Designing a nanobody against ClpS

The target is the ATP-dependent Clp protease adapter protein ClpS from Bacteroidota: MIFYNSIKDYEDPKRQYEEEVLVLDDTDEVYKIVLHNDDIHTFDYVIDCLIEICKHTLEQAEQCTMLVHYKGKCTVKTGSLDLLKPMHEKLLSRELSSEIV

The starting nanobody, numbered sequentially rather than by an antibody scheme: EVQLVESGGGLVQPGGSLRLSCAASGFTLSMYSMSWVRQAPGKGLEWIGRIYTFGSALYNPSLKSLVTISRDNSKNTLYLQMNSLRAEDTATYYCARHDPHLPVSGDNYLSGIDYWGQGTTVTVSS

Predicted starting complex, target first:
Amino acid sequence: MIFYNSIKDYEDPKRQYEEEVLVLDDTDEVYKIVLHNDDIHTFDYVIDCLIEICKHTLEQAEQCTMLVHYKGKCTVKTGSLDLLKPMHEKLLSRELSSEIV
Amino acid sequence: EVQLVESGGGLVQPGGSLRLSCAASGFTLSMYSMSWVRQAPGKGLEWIGRIYTFGSALYNPSLKSLVTISRDNSKNTLYLQMNSLRAEDTATYYCARHDPHLPVSGDNYLSGIDYWGQGTTVTVSS
């Protein structure tokens, strides 16, 4: 029977993941959210999400949405991981193809 | 089917104001981005502005202070308010519907238009 102490002897994948995230937070203060193109959402939907979530002006959101379409991706926000994580999670909850890099 | 019918054009004196209407039928106006476009005699098409489904509008910077785009969803009608009209504003004015899924091409604000109205003519003359 495997108990929690036996799991501690193994490297816990969740613990290792969380430790890797913390190390990245500590070593690199400048991260980017990159939005990737999809074929599902309307231009207006993406524009509205960028204004609401990333606090873009209308002009910024339209330009980024056009770049996502033409170049396949666009950086929509830069900053610390603490700033970007909640934005990234909201973009994902809106079914947008968000990635922190 | 999809129709866009502009009205409200005519003769107006310089310095005057005019409101154009675009009656939409065959679709729900508020579900689409819509543009106003004009063509002066002997000239190419000039984009005036676009109103998005969420209600905000983006304008041609050279016209921004002179025009306002609005809509009345209960009448399925788009409006263009024009103020301080000048002779160079003499043109045929069109409303146009954007396909929500067609690509927008760089600085081409007219990209992705799938339906045009017939136009209404505005003449600014003393």
């Amino acid at each position: 029977m495997i108990f929690y102490n036996s799991i501690k002897d193994y490297e816990d994948p969740k613990r290792q993941y969380e430790e890797e995230v913390l190390v990245l937070d500590d070593t690199d203060e400048v991260y980017k959210i990159v939005l990737h193109n999809d074929d599902i959402h309307t231009f207006d939907y993406v524009i509205d999400c960028l204004i609401e979530i990333c606090k873009h002006t209308l002009e910024q959101a339209e330009q980024c949405t056009m770049l996502v379409h033409y170049k396949g991706k666009c950086t929509v926000k830069t900053g610390s991981l603490d700033l970007l994580k909640p934005m990234h999670e909201k973009l994902l909850s809106r079914e947008l193809s968000s990635e922190i890099v | 089917e999809v129709q866009l019918v502009e009205s409200g054009g005519g003769l107006v004196q310089p310095g005057g104001s005019l409101r154009l209407s675009c009656a939409a039928s065959g679709f729900t106006l508020s579900m689409y981005s819509m543009s106003w476009v004009r063509q002066a005699p002997g000239k190419g098409l000039e984009w005036i502005g676009r109103i998005y489904t969420f209600g905000s509008a983006l304008y041609n910077p050279s016209l921004k202070s002179l025009v306002t785009i609005s809509r009345d969803n209960s009448k399925n009608t788009l409006y263009l308010q024009m103020n301080s009209l000048r002779a160079e504003d003499t043109a045929t004015y069109y409303c146009a519907r954007h396909d929500p899924h067609l690509p927008v091409s760089g600085d081409n604000y007219l990209s992705g238009i799938d339906y045009w109205g017939q136009g209404t003519t505005v003449t600014v003359s003393s």

All structures and binding effects described here are computed predictions, and none has been measured.

1. Problem: In the binder's CDR1 loop, Ser33 hydrogen-bonds to target Asp44, while Ser56 in CDR2 just grazes target Leu58. What happens with the edits Ser33 to His and Ser56 to Phe? Solution: Computed binding goes down sharply, and the starting design remains the current lead. The variant cannot be placed reliably on the target. Both edits put a ring where a small side chain sits, so crowding or a lost hydrogen bond is plausible, but neither edit can be singled out.

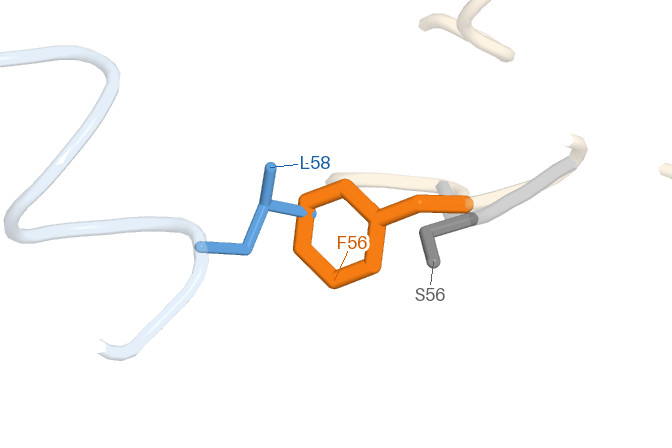
Ser56 to Phe near target Leu58, overlaid on the starting pose, with the old side chain gray, the new one orange and target residues blue. Here and below, any dashes link polar atoms that lie close in one sampled model; the description keeps to bonds found in a majority of the models.

2. Problem: Binder Ser56 lies at the edge of target Leu58, and Pro103 in CDR3 rests against target His69. How does a variant with Ser56 to Tyr and Pro103 to Val fare? Solution: It ranks far lower than the current lead, and its position on the target is uncertain. An aromatic residue at 56 may fit poorly, although each variant that has one also alters an established contact.

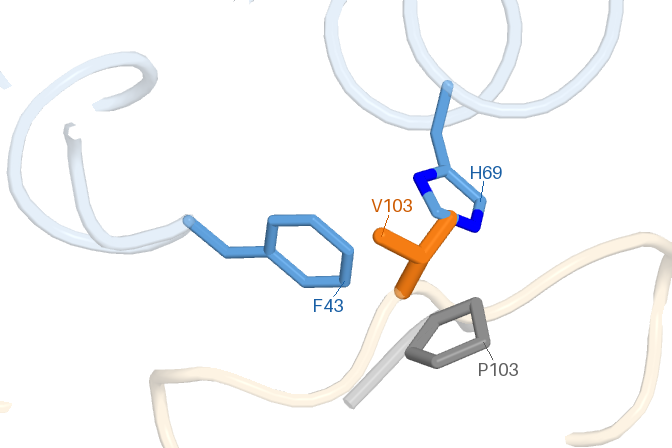
Pro103 to Val beside target Phe43 and His69, overlaid on the starting pose.

3. Problem: The ring of binder Pro103 meets His69 on a target helix. What does Pro103 to Gly do by itself? Solution: The variant is predicted to bind much more weakly, and no dependable complex emerges. Proline supplies a nonpolar surface and restricts the backbone, whereas glycine does neither. The edit probably costs both packing and some control over the shape of CDR3.

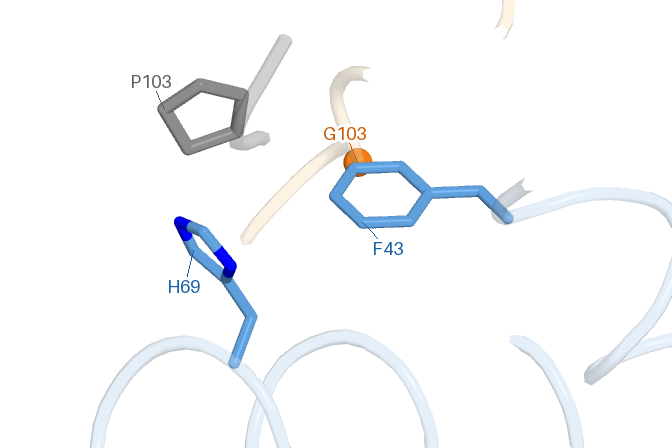
Pro103 to Gly with target Phe43 and His69, shown in the starting pose.

4. Problem: The binder's Leu58, in CDR2, lies against target Glu59. What is the effect of Leu58 to Tyr? Solution: The predicted effect is negative, though less severe than in the preceding variants. The modelled placement is too uncertain to show new contacts. A longer, rigid aromatic side chain may fit this helical surface less comfortably than leucine.

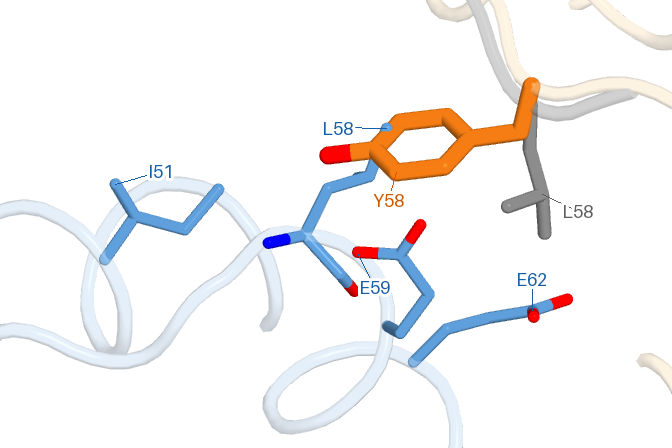
Binder Leu58 to Tyr among target Ile51, Leu58, Glu59 and Glu62, overlaid on the starting pose.

5. Problem: In CDR3, Ser105 brushes target Met66 and Tyr70, and Tyr109 has no consistent partner on the target. What follows from Ser105 to Thr and Tyr109 to Arg? Solution: Computed binding goes up sharply, and this variant becomes the current lead. Thr105 still only brushes the same residues, but Arg109 forms a salt bridge with target Glu62. Binder Arg50, previously paired with Glu62, switches to target Asp44. Giving both acidic residues a positive partner is the likely benefit, although this variant does not separate the two edits.

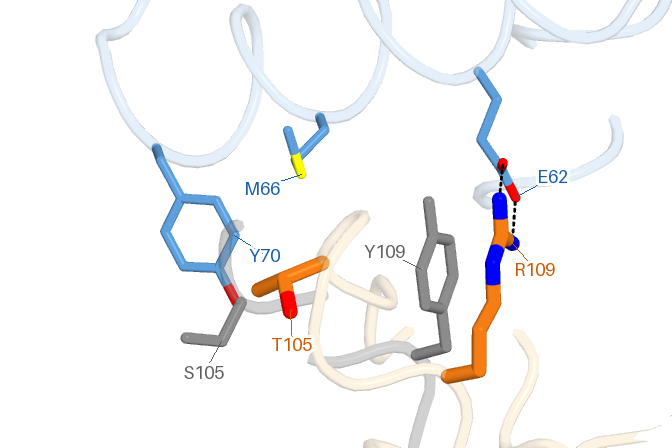
Ser105 to Thr and Tyr109 to Arg, with target Glu62, Met66 and Tyr70.

6. Problem: In the current lead's CDR2, Arg50 pairs with target Asp44, and binder Leu58 sits against target Leu58 and Glu59. How do Arg50 to Glu and Leu58 to Ile change the prediction? Solution: The variant is expected to be a much weaker binder and has no well-defined placement. Reversing the charge beside Asp44 probably turns attraction into repulsion. Isoleucine branches closer to the backbone than leucine, so it may add a cost of its own.

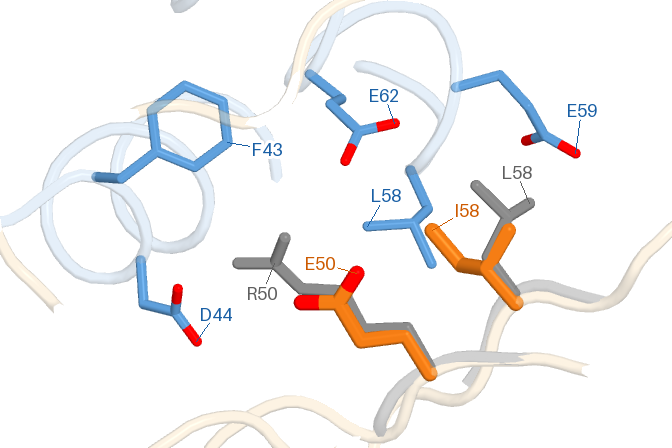
Binder Arg50 to Glu and Leu58 to Ile, overlaid on the earlier pose near target Asp44, Leu58, Glu59 and Glu62.

7. Problem: Binder Pro103 now contacts target Phe43, His69 and Tyr70, while binder Leu58 meets target Leu58 and Glu59. Where does a variant with Leu58 to Gln and Pro103 to Gly rank? Solution: It ranks far lower, without a trustworthy bound arrangement. Glycine at 103 is costly by itself in variant 3 and could be enough to explain this result. The effect of the more polar glutamine remains unknown.

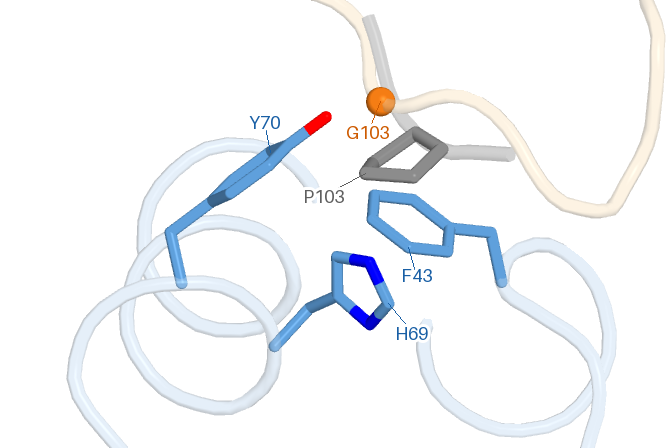
Pro103 to Gly beside target Phe43, His69 and Tyr70.

8. Problem: Phe54 in CDR2 covers target Asp44, Ile47, Asp48, Ile51 and Leu58. Pro100 in CDR3 rests on target Thr42 and shares a backbone hydrogen bond with target Phe43. What do Phe54 to Tyr and Pro100 to Tyr do together? Solution: Their predicted effect is strongly negative, and the new contacts cannot be read with confidence. The added hydroxyl at 54 may be awkward in a partly nonpolar patch, or replacing proline may disturb the backbone pairing.

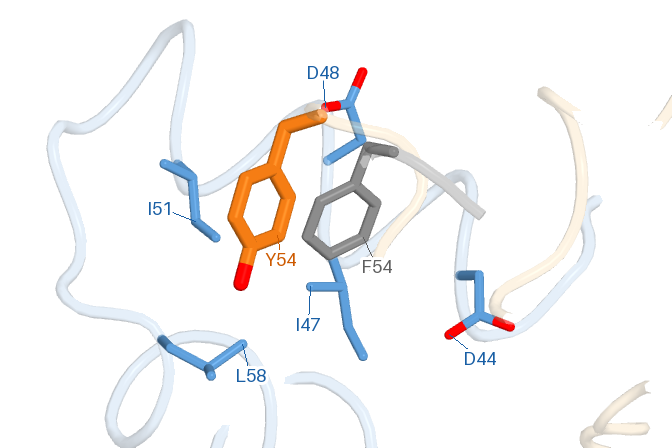
Phe54 to Tyr with target Asp44, Ile47, Asp48, Ile51 and Leu58.

9. Problem: Binder Arg109 makes a salt bridge with target Glu62. What happens when Arg109 to Pro is the only edit? Solution: Computed binding goes down steeply. Pro109 finds no lasting contact, and the binder shifts on the target. Losing the charge pair is a likely cause, though proline could also bend CDR3 into a less suitable shape.

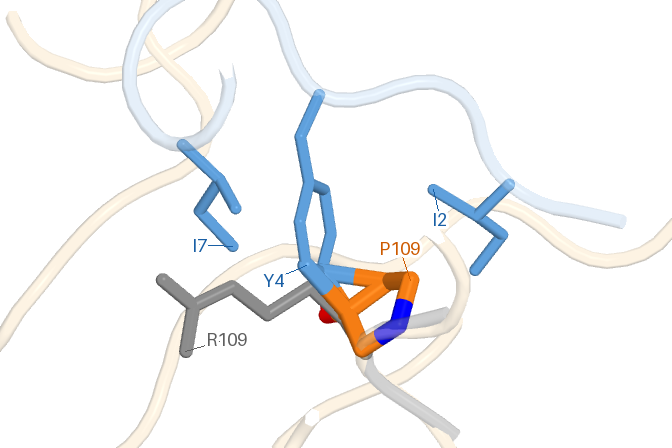
Arg109 to Pro with target Ile2, Tyr4 and Ile7, the earlier binder overlaid on the variant's pose.

10. Problem: Tyr52 in CDR2 lies against target Asp44, Ile47 and Leu58 and hydrogen-bonds to target Glu62. With acidic residues so close, how does Tyr52 to Arg fare? Solution: This variant is predicted to bind far more weakly, and its orientation is unresolved. Positive charge alone does not seem to suit the site. Arginine probably cannot reproduce the fit of an aromatic ring against Ile47 and Leu58.

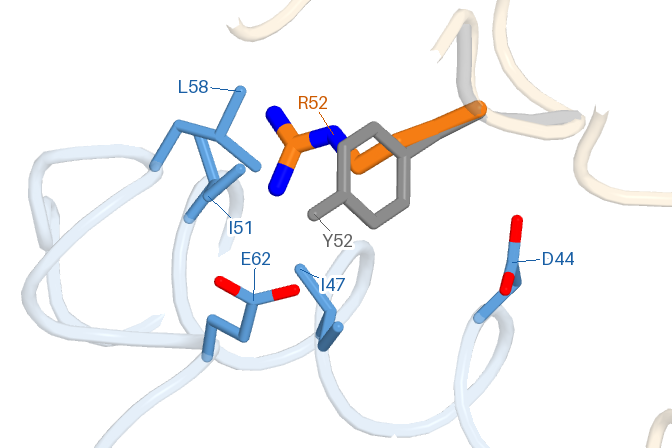
Tyr52 to Arg, overlaid on the earlier pose among target Asp44, Ile47, Ile51, Leu58 and Glu62.

11. Problem: Binder Phe54 touches both the acidic Asp44 and Asp48 and the nonpolar Ile47, Ile51 and Leu58 of the target. What is the effect of Phe54 to Arg? Solution: The variant ranks far below the current lead and yields no reliable complex. Arginine could in principle pair with an aspartate, but the result suggests that covering the nonpolar side chains matters more here.

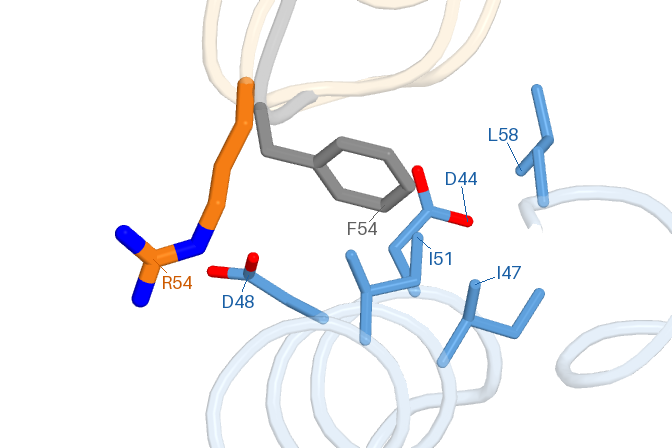
Phe54 to Arg, overlaid on the earlier pose beside target Asp44, Ile47, Asp48, Ile51 and Leu58.

12. Problem: Binder Tyr52 combines packing against target Asp44, Ile47 and Leu58 with a hydrogen bond to Glu62. What comes of exchanging one aromatic residue for another, Tyr52 to Trp? Solution: A much weaker binder is expected, with no clear position on the target. Tryptophan is bulkier and carries its hydrogen-bond donor in a different place, so the site appears to select for shape as well as aromatic character.

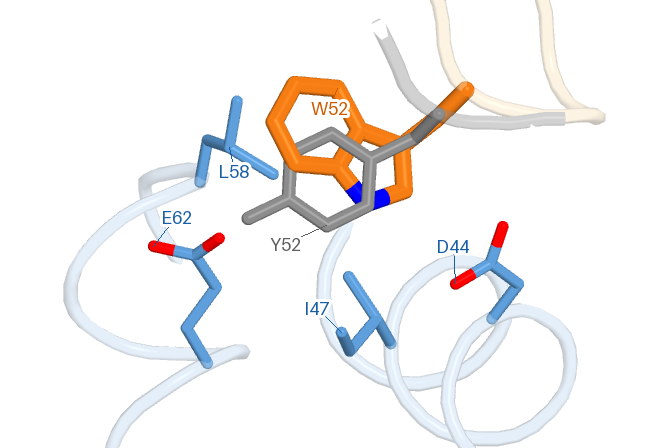
Tyr52 to Trp with target Asp44, Ile47, Leu58 and Glu62.

13. Problem: Met31 in CDR1 makes no persistent contact with the target. Does Met31 to Asp make a difference? Solution: The variant is predicted to bind more tightly and becomes the current lead, keeping Thr105 and Arg109. Asp31 makes no persistent contact either, so direct interactions do not explain the gain. An indirect effect on the shape of CDR1 is possible.

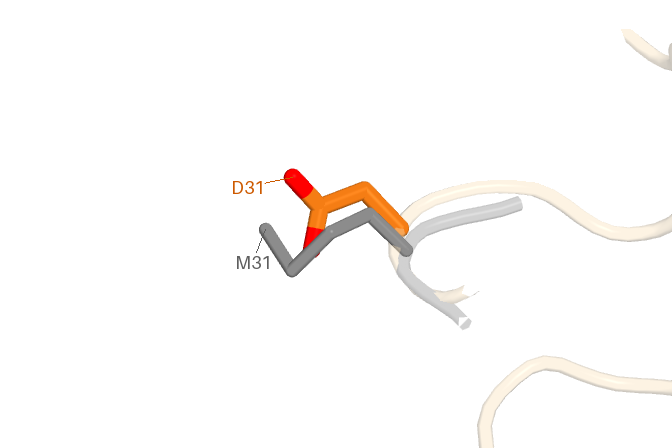
Met31 to Asp, with no target residue near enough to be drawn.

14. Problem: Arg109 still pairs with target Glu62 in the current lead. What does Arg109 to Gly do? Solution: The predicted effect is large and negative. Gly109 has no regular target partner, and binder Arg50 leaves target Asp44 to return to Glu62. Since flexible glycine and rigid proline both fare badly, the missing arginine side chain is the simplest shared explanation.

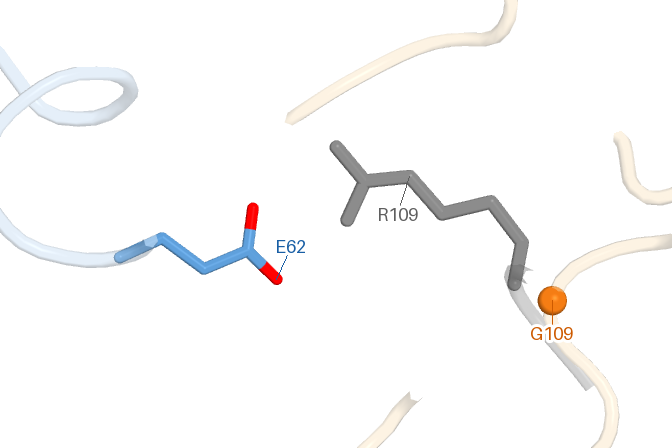
Arg109 to Gly beside target Glu62.

15. Problem: Binder Tyr52 engages target Asp44, Ile47, Leu58 and Glu62, while Pro103 nestles against target Phe43, His69 and Tyr70. What follows from Tyr52 to Ile and Pro103 to Thr? Solution: Computed binding goes down by a wide margin, leaving the binding geometry uncertain. Isoleucine cannot supply tyrosine's hydrogen bond, and threonine lacks proline's constraining ring. Either loss, or both, could be responsible.

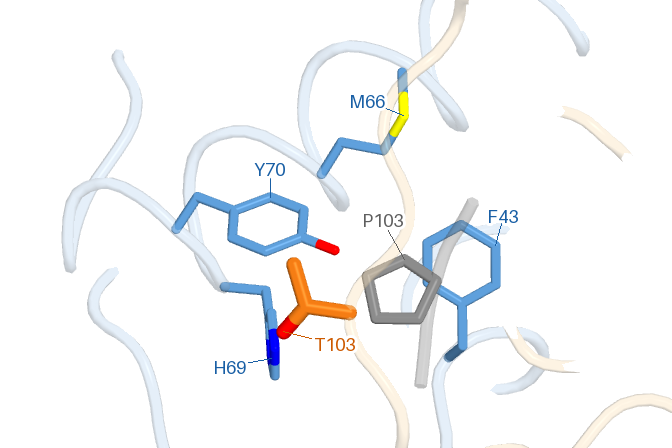
Pro103 to Thr, overlaid on the earlier pose near target Phe43, Met66, His69 and Tyr70.

16. Problem: The target neighbours of binder Tyr52 are the nonpolar Ile47 and Leu58 and the acidic Asp44 and Glu62. How does Tyr52 to Leu rank as a single edit? Solution: It ranks much lower, and no convincing placement is found. Hydrophobicity alone seems insufficient. Together with the arginine and tryptophan results, this suggests that the site favors a ring of tyrosine's size with a hydroxyl that reaches Glu62.

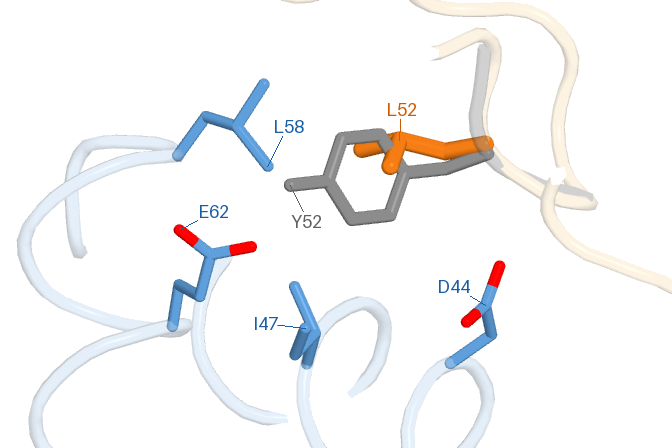
Tyr52 to Leu, overlaid on the earlier pose with target Asp44, Ile47, Leu58 and Glu62.

17. Problem: Ala57 in CDR2 skims target Leu58, and His101 in CDR3 leans on Thr42 in a target loop. What is the result of Ala57 to Asp and His101 to Gln? Solution: The variant is expected to be a weaker binder. Asp57 still skims Leu58, while Gln101 makes only glancing contacts with target Asp39, Ile40, His41, Thr42 and His69. Looser packing on Thr42 may be the cause, as may extra negative charge near an acidic surface.

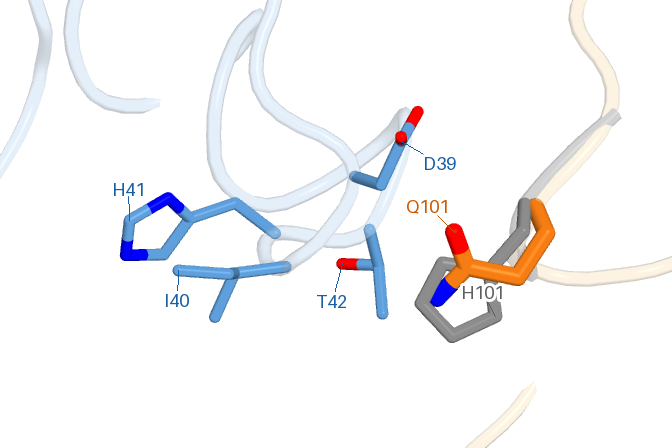
His101 to Gln beside target Asp39, Ile40, His41 and Thr42.

18. Problem: In CDR3, Gly106 lightly touches target Met66, and Arg109 pairs with target Glu62. What happens with Gly106 to Tyr and Arg109 to Pro? Solution: The variant is predicted to bind much more weakly. Tyr106 only grazes target Glu59, Glu62 and Met66, and Pro109 holds no stable contact. Proline at 109 is costly alone in variant 9, and the added ring apparently does not make up for it.

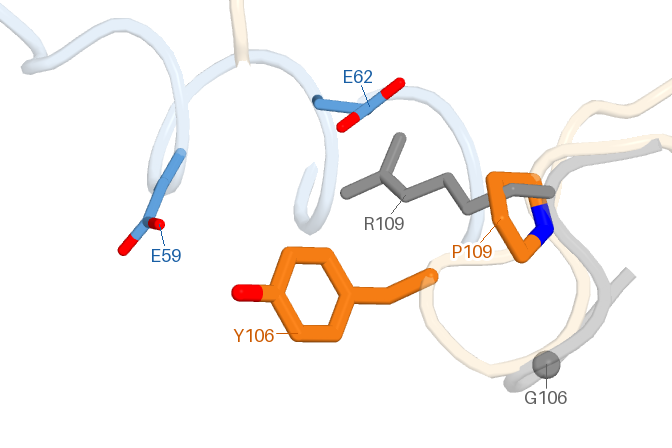
Gly106 to Tyr and Arg109 to Pro near target Glu59 and Glu62, the earlier binder overlaid on the variant's pose.

19. Problem: Binder Arg50 forms a salt bridge with target Asp44, and in the current lead Thr105 both rests against and hydrogen-bonds to target Tyr70. How do Arg50 to Leu and Thr105 to Trp fare? Solution: The predicted effect is strongly negative. Trp105 spreads across target Phe43, Glu62, Thr65, Met66 and Tyr70, but the hydrogen bond is gone. Leu50 has no steady partner, and binder Pro103 loses its packing against target His69. These losses probably outweigh the broader contact, though each edit's share is unknown.

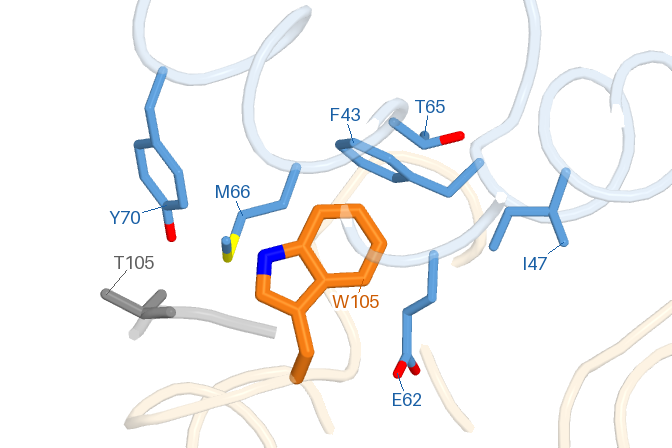
Thr105 to Trp among target Phe43, Ile47, Glu62, Thr65, Met66 and Tyr70, the earlier binder overlaid on the variant's pose.

The best design overall is variant 13, which carries Met31 to Asp, Ser105 to Thr and Tyr109 to Arg. It ranks far higher than the starting design, and its interface is predicted with moderate confidence.

Its sequence is: EVQLVESGGGLVQPGGSLRLSCAASGFTLSDYSMSWVRQAPGKGLEWIGRIYTFGSALYNPSLKSLVTISRDNSKNTLYLQMNSLRAEDTATYYCARHDPHLPVTGDNRLSGIDYWGQGTTVTVSS

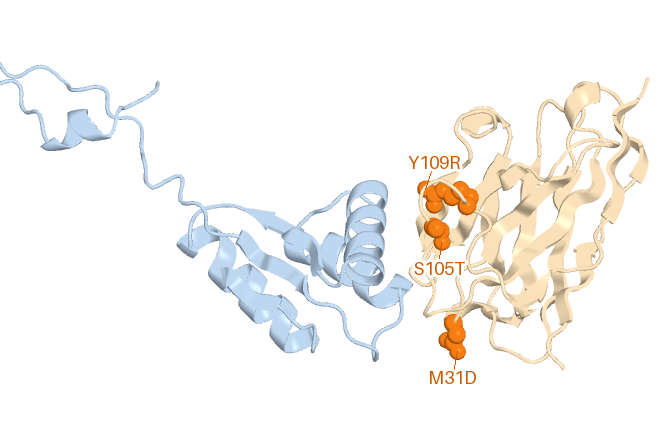
The whole final complex, with the target pale blue, the binder pale orange and the side chains that differ from the start as orange spheres.

Against this target, the predictions favor a binder that pairs with the acidic residues on the helices while fitting closely over the nonpolar ones between them. Arginines at binder positions 50 and 109 serve target Asp44 and Glu62, with the most direct support for Arg109. Binder Ser33 and Thr53 add hydrogen bonds to Asp44. In CDR2, Tyr52 and Phe54 provide the rings that cover target Ile47 and Leu58, with Tyr52 also reaching Glu62 and Phe54 reaching Ile51. Beside them, leucine is preferred to tyrosine at binder position 58.

In CDR3, the predictions favor a compact, rigid Pro103 against target Phe43, His69 and Tyr70. Binder Pro100 and His101 meet target Thr42, Val104 meets target Met66, and Thr105 hydrogen-bonds to target Tyr70, although none of these four is tested alone. Aspartate is preferred to methionine at binder position 31, for reasons the contacts do not reveal.

The predictions argue against removing the salt bridges, replacing Tyr52 or Pro103, and trading an aromatic contact for arginine simply because acidic residues lie nearby. Added bulk also calls for caution, since every variant that introduces a new aromatic side chain ranks lower, even when that side chain touches more of the target.